User: The target is an RHD domain-containing protein from Nonomuraea, possibly just one domain of it: MNPLRLPSAEWRALRYLATYSVTATRVGFRATQLREHTGADRADLVALADLRYITGRLHKTQQAYPICMQTADNPLLRIHLTKAGKAAADRLDAPYRALCHLRAHGSLPLATLQHDASVGPDTLTELEALGYIETAPTGHQITITSAGRRYAHPHDKDRR

The starting design is a 63-residue minibinder: QKMTKEEKELDANIEIIPKVQHEHPDSKEIKEYKKELQEAEEDKLASVVKKYGILLYKKFLLN

Computed backbone of the complex, before any changes:
Amino acid sequence: MNPLRLPSAEWRALRYLATYSVTATRVGFRATQLREHTGADRADLVALADLRYITGRLHKTQQAYPICMQTADNPLLRIHLTKAGKAAADRLDAPYRALCHLRAHGSLPLATLQHDASVGPDTLTELEALGYIETAPTGHQITITSAGRRYAHPHDKDRR
Amino acid sequence: QKMTKEEKELDANIEIIPKVQHEHPDSKEIKEYKKELQEAEEDKLASVVKKYGILLYKKFLLN
């Protein structure tokens, strides 16, 4: 699975876990905490677990505990980031920087975006292929789309 | 299913750490937390989180 194709809440959940990766790996976060910070609901967590990007453990025993629709709000469940989830989240860093810079400015010249967000042309080609950005007819301005805007903000400020 | 007092304390301390890390990512205390948590045995993880949750709250969030 290409992690750039994840729904925006799942993208945000992976990035949140990776930002706090030592805690996410060793201790884990509750589903409600992730939902509050990222908007990821139970179905999002199940999808990430099916991709093996996250795993569940019981708080006190550290015993493996499945992530499913029935268990995702269980206060005993801790959600841990896997090595695969960390790698997937790392692939989102450059796309996220590009989208955040574009969201801040609405549009930017291509060279300015590449320089200021520290992103290469492969990242921008992929974002355009996914419909998250557009290139102006002149080929020199990059604009964020409404789809891309969903990925460039924290959950606590909904920008539908 | 109900959360115990210990689980509520763990949640509270886990919430403090990301908040301080977001505002003070290069602080000595956050770097020490990451190192100590990485090196801890599994049965000590909750105590490390509690130690740093209290420390970080007192130093960075209490006015």
């Amino acid at each position: 699975m290409n992690p750039l194709r994840l729904p925006s809440a799942e993208w945000r959940a992976l990035r949140y876990l990776a930002t706090y990766s030592v805690t996410a790996t060793r201790v884990g976060f509750r589903a409600t905490q992730l939902r509050e910070h990222t908007g990821a609901d139970r179905a999002d967590l199940v999808a990430l677990a099916d991709l093996r990007y996250i795993t569940g453990r019981l708080h006190k025993t550290q015993q493996a505990y499945p992530i499913c629709m029935q268990t995702a709000d269980n206060p005993l469940l801790r959600i841990h980031l896997t090595k695969a989830g960390k790698a997937a989240a790392d692939r989102l860093d450059a796309p996220y920087r590009a989208l955040c810079h574009l969201r801040a400015h609405g549009s930017l010249p291509l060279a300015t975006l590449q320089h200021d967000a520290s992103v290469g042309p492969d990242t921008l080609t992929e974002l355009e292929a996914l419909g998250y950005i557009e290139t102006a007819p002149t080929g020199h301005q990059i604009t964020i789309t409404s789809a891309g805007r969903r990925y460039a903000h924290p959950h606590d400020k909904d920008r539908r | 299913q109900k959360m115990t007092k210990e689980e509520k304390e763990l949640d509270a301390n886990i919430e403090i750490i990301p908040k301080v890390q977001h505002e003070h990512p290069d602080s000595k205390e956050i770097k020490e937390y990451k190192k100590e948590l990485q090196e801890a045995e599994e049965d000590k993880l909750a105590s490390v989180v509690k130690k740093y949750g209290i420390l970080l709250y007192k130093k960075f969030l209490l006015n």

Where do they meet?

Reply: The binder's first helix lies across the target's Tyr20, Val27, Phe29, Arg30, His59 and Arg78, while its second and third helices gather around the target's Arg26. Its N-terminal loop reaches target Pro75. All the structures are computed, so every effect on binding is a prediction too. Each trial is compared with the baseline, the best design up to that point.

User: What does L45F do in the first trial?

Reply: It makes the design far less likely to bind, by the model. Binder Leu45, in the third helix, rests against target Arg26. With phenylalanine there is no reliable bound structure, so contacts cannot explain the loss.

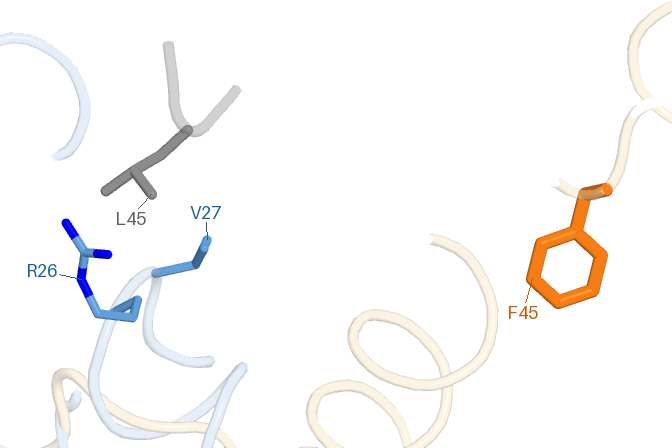
L45F overlaid on the earlier pose near target Arg26 and Val27, with the old side chain gray, the new one orange and target residues blue. Each close-up shows one of several predicted models, with close polar atoms joined by dashes; only those that persist from model to model count as bonds in the text.

User: And I14V?

Reply: Predicted binding becomes far less likely. Ile14, in the binder's first helix, lies against target Val27 and Phe29, and the variant cannot be placed with confidence. Valine is one carbon shorter and may leave this hydrophobic patch underfilled.

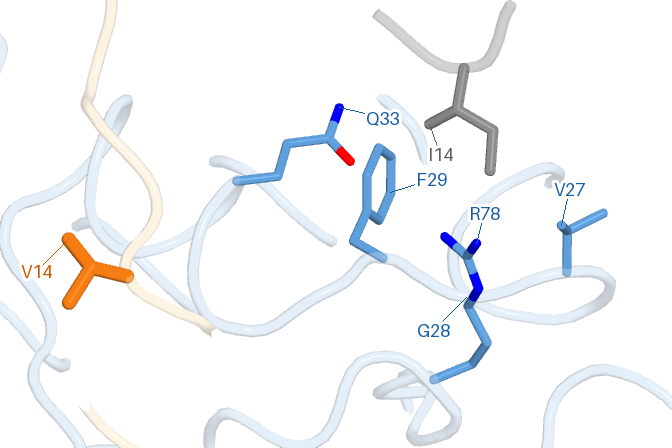
I14V overlaid on the earlier pose near target Val27 and Phe29.

User: What about P18V with H22K?

Reply: By the model, this pair is more likely to bind, and it becomes the baseline. Binder Val18 keeps proline's contacts with target Tyr20 and Phe29 but loses a backbone hydrogen bond to Tyr20. Binder residue 22 only grazes Tyr20 either way. Along the same helix, Ile14 gains target Thr23, Asp11 gains target Gln33, and Glu15 shifts its packing from Gln33 to target His37. Removing a mid-helix proline may help the helix settle, though neither change is tested alone.

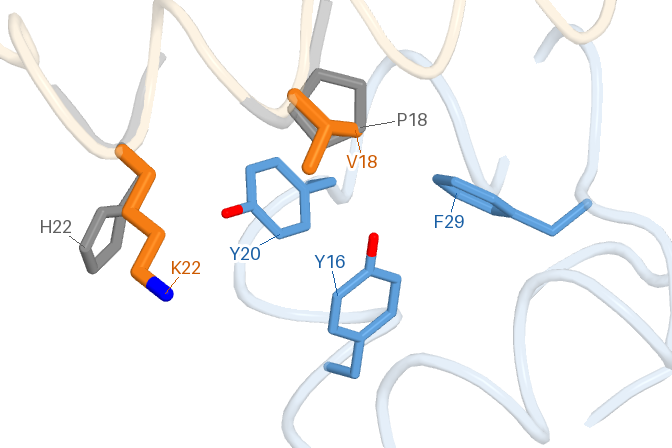
P18V and H22K with target Tyr16, Tyr20 and Phe29.

User: How does M3L fare?

Reply: The predicted chance of binding holds level. In the binder's opening loop, Met3 touches target Arg30 and Pro75. Leucine keeps Arg30 and trades Pro75 for Leu76, so either hydrophobic side chain seems to serve.

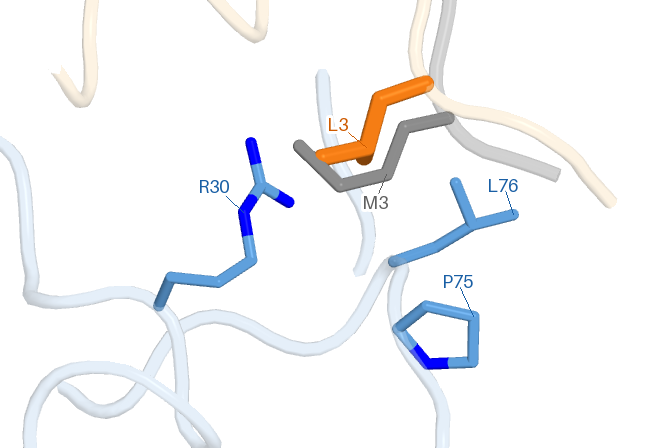
M3L with target Arg30, Pro75 and Leu76.

User: What does L45F do on this baseline?

Reply: Here it leaves the design about as likely to bind, by the model. Binder Phe45 keeps target Arg26 and adds Val27, while binder Glu42 meets target Gln62. The ring evidently can fit, so its earlier effect seems to depend on the rest of the binder. Leu45 stays.

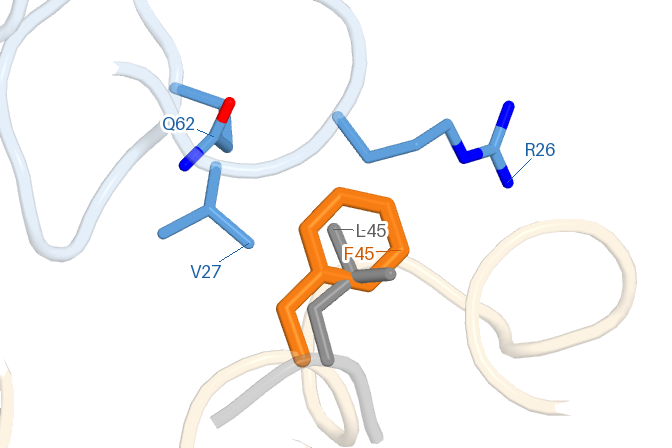
L45F with target Arg26, Val27 and Gln62.

User: And K22Y together with E39F?

Reply: The model rates binding far less likely. Binder Lys22 only brushes target Tyr20, and Glu39, in the binder's second helix, only brushes target Arg26. The variant has no dependable placement. Swapping two charged residues for aromatic ones could disturb the binder itself, but neither can be singled out.

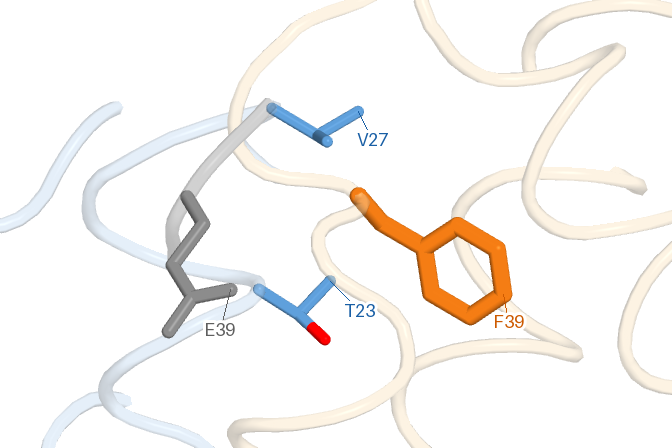
E39F overlaid on the earlier pose near target Thr23 and Val27.

User: What if M3L and L45F are combined?

Reply: Binding is predicted to be no more or less likely. Binder Leu3 keeps target Pro75 and exchanges Arg30 for Leu76, while Phe45 again adds target Val27. Binder Asp11 gains a backbone hydrogen bond with target Gln33, without a net benefit.

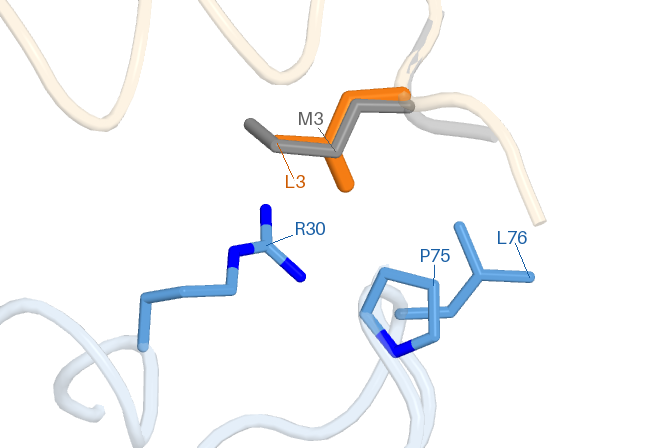
M3L with target Arg30, Pro75 and Leu76.

User: How about K2S with M3L?

Reply: The model sees no real difference. Binder residue 2 goes from skimming target Pro75 to skimming Leu76, and Leu3 touches target Arg30 and Leu76. A salt bridge appears between binder Glu42 and target Arg26, yet the design is no better for it.

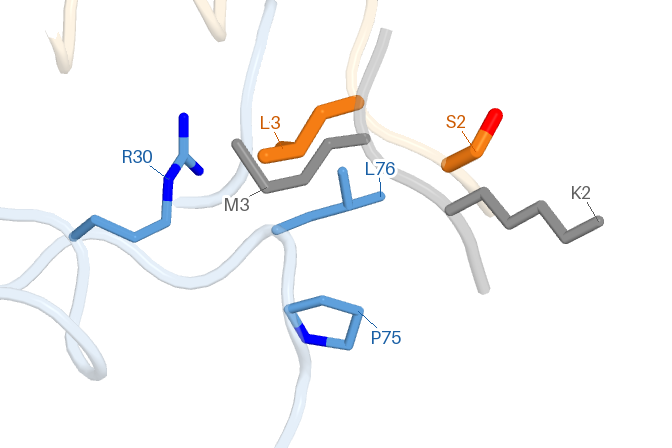
K2S and M3L with target Arg30, Pro75 and Leu76.

User: What happens with E42R?

Reply: The modeled likelihood of binding stays put. Glu42, at the start of the binder's third helix, lightly touches target Arg26, Arg57 and Gln62, while arginine leans on Gln62. Since reversing the charge matters so little, charge here seems unimportant.

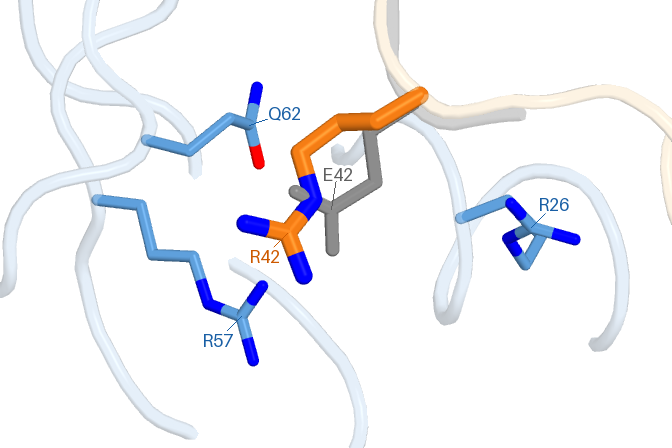
E42R with target Arg26, Arg57 and Gln62.

User: And K2S with L45F?

Reply: This design is roughly as likely to bind as the baseline, by the model. Binder Ser2 loses lysine's faint touch on target Pro75. Phe45 spans target Arg26 and Val27, once more adding contact without an advantage.

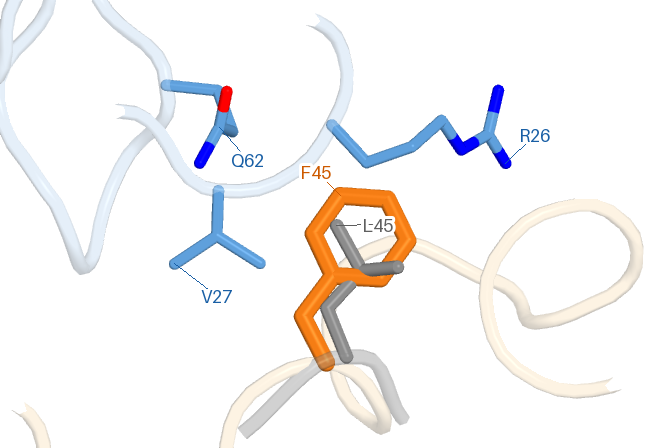
L45F with target Arg26, Val27 and Gln62.

User: What do Q1V and T4Y do?

Reply: They leave predicted binding essentially unchanged. Binder Val1 gives up glutamine's contact with target Pro75, while Tyr4 lies against target Leu76, where threonine only grazed Lys60. Binder Glu7 gains hydrogen bonds with target His59 and Arg78 and a salt bridge to Arg78. These gains and losses may offset each other.

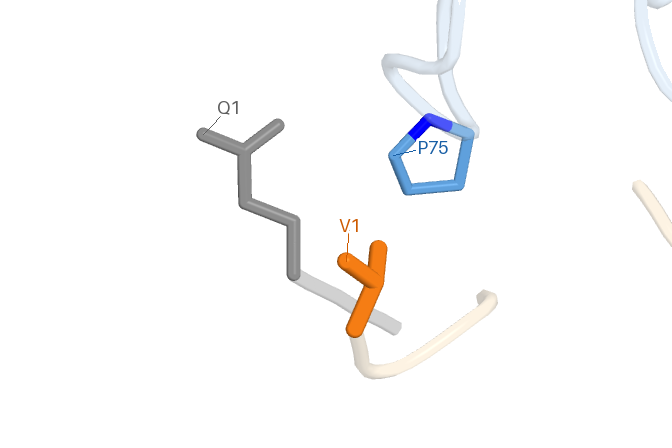
Q1V near target Pro75, with the old binder overlaid on the new pose.

User: What about E42P?

Reply: The design is more likely to bind, by the model, and this change is carried forward. Binder Pro42 keeps only a light touch on target Arg26, dropping those on Arg57 and Gln62, so contacts do not explain the gain. Proline often suits a helix's first turn, and it may steady the neighboring binder loop that hydrogen-bonds to Arg26. Arginine lacks that rigidity, which would fit its lack of effect.

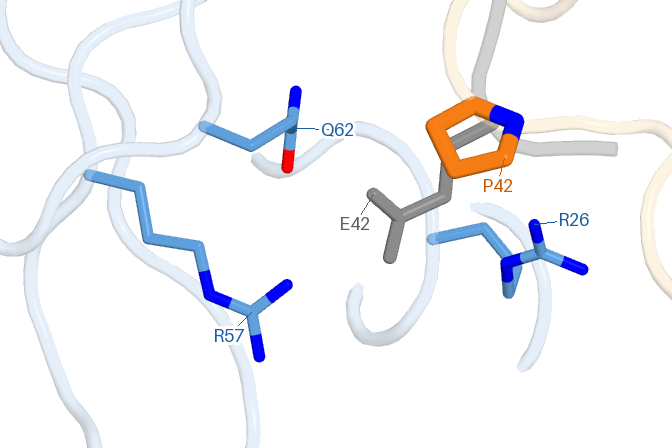
E42P with target Arg26, Arg57 and Gln62.

User: How does K22F do?

Reply: The prediction hardly moves. Binder Lys22 skims target Tyr20, Asp156 and Lys157, whereas phenylalanine rests on target Asp158. That charged tail probably offers a hydrophobic ring little.

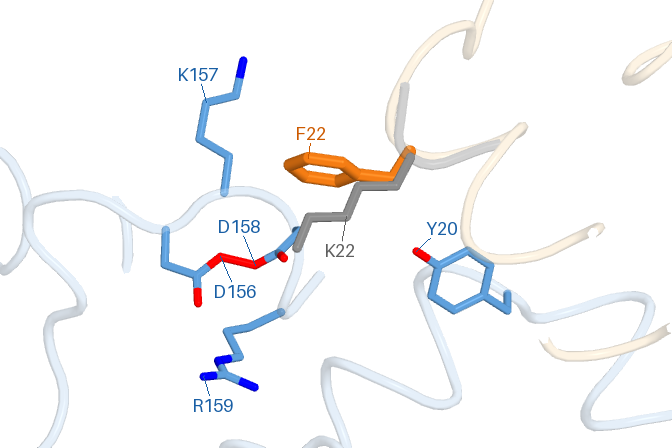
K22F with target Tyr20 and the tail from Asp156 to Arg159.

User: And K2E with E6L?

Reply: Neither more nor less likely to bind, says the model. Binder Glu2 loses lysine's slight contact with target Leu76. Binder Glu6 forms a salt bridge with target Lys60 in the starting design, but in this baseline it has no consistent partner, and neither does leucine.

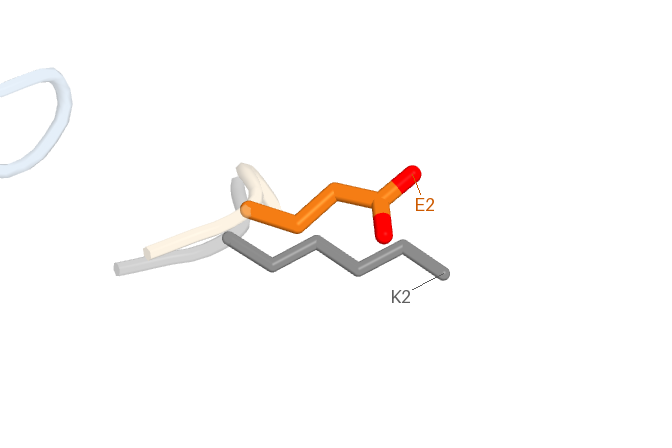
K2E, with no target residue close enough to draw.

User: What about V18F with A40Q?

Reply: Together they make binding less likely, by the model. Binder Phe18 keeps target Tyr20 and Phe29 and adds Thr23, which binder Leu37 now also touches. Gln40, in the binder's loop, preserves alanine's backbone hydrogen bond to target Arg26. With no contact lost, the cause is unclear. The ring may crowd its site or glutamine may suit the loop less well.

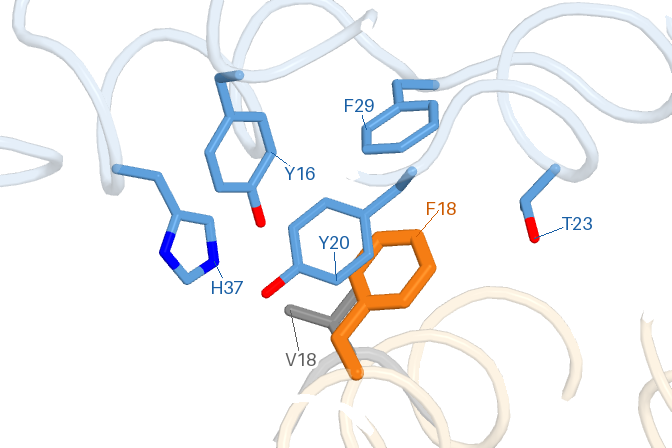
V18F with target Tyr20, Thr23 and Phe29.

User: What do L10F and L45I give?

Reply: Their predicted chance of binding is on a par with the baseline's. Phe10, in the binder's first helix, meets target Val27, His59 and Arg78 as leucine does, and Ile45 keeps target Arg26. Binder Ile14 shifts from target Thr23 to Val27, which binder Val49 also reaches. Both changed positions seem to accept other hydrophobic shapes.

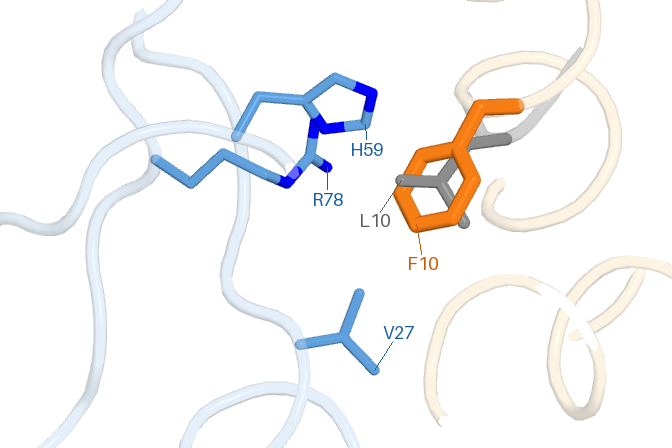
L10F with target Val27, His59 and Arg78.

User: And Q1S with K22F?

Reply: By the model, binding is about as likely as before. Binder Ser1 settles against target Leu76, which glutamine only brushed along with Pro75. Phe22 leaves lysine's faint contacts for target Asp158 and Arg159. Both lie at the interface's edges, where contacts seem to count for little.

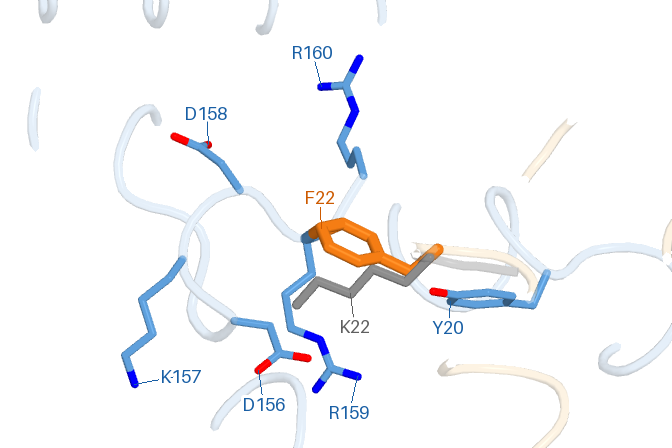
K22F with target Tyr20 and the tail from Asp156 to Arg160.

User: What does E41Q do?

Reply: It has no appreciable effect on predicted binding. This binder loop residue just grazes target Arg26 in both forms, so its negative charge appears dispensable.

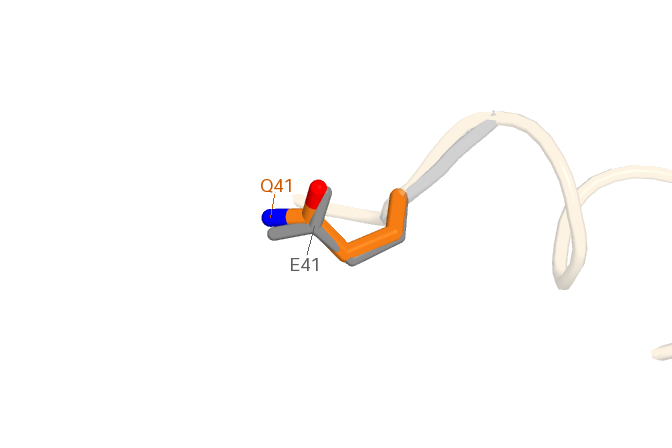
E41Q, with no target residue close enough to draw.

User: And Q21H?

Reply: The model finds it similarly likely to bind. Gln21, in the binder's first helix, lies against target Tyr20 and hydrogen-bonds to the backbone of Thr19. Histidine keeps only the Tyr20 contact, suggesting that bond is not essential.

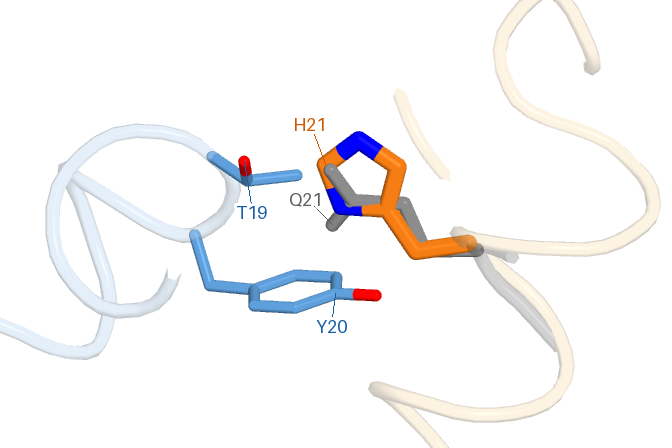
Q21H with target Thr19 and Tyr20.

User: Which design is best overall?

Reply: The one carrying P18V, H22K and E42P, which the model rates far more likely to bind than the starting design and places confidently on the target: QKMTKEEKELDANIEIIVKVQKEHPDSKEIKEYKKELQEAEPDKLASVVKKYGILLYKKFLLN

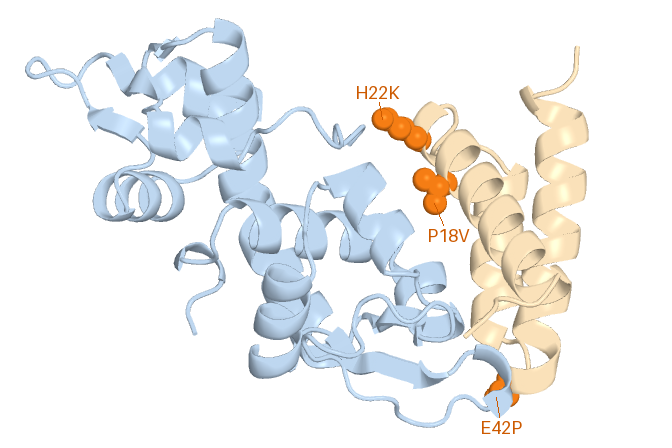
The final complex, with the target pale blue, the binder pale orange and side chains that differ from the start as orange spheres.

User: So what does this target want from a binder?

Reply: The predictions favor a first helix with a hydrophobic face: leucine or phenylalanine at 10 against target Val27, His59 and Arg78, isoleucine at 14 against target Thr23 and Phe29, and valine at 18 against target Tyr20 and Phe29. Beside that face, binder Asp11 forms salt bridges with target Arg30 and Arg78, and binder Glu15 hydrogen-bonds to target Gln33 and His37, though neither is varied here.

Target Arg26 is the other focus. It makes backbone hydrogen bonds with binder residues 37, 38 and 40 and is flanked by binder Leu37 and a hydrophobic residue at 45. Nearby, binder Tyr33 hydrogen-bonds to target Thr23, and proline is favored at binder position 42.

The predictions argue against shortening Ile14 to valine and against the pairs K22Y with E39F and V18F with A40Q. Phenylalanine at 45 is neutral at best, and extra contacts at the binder's N-terminus or with the target's tail bring no predicted gain.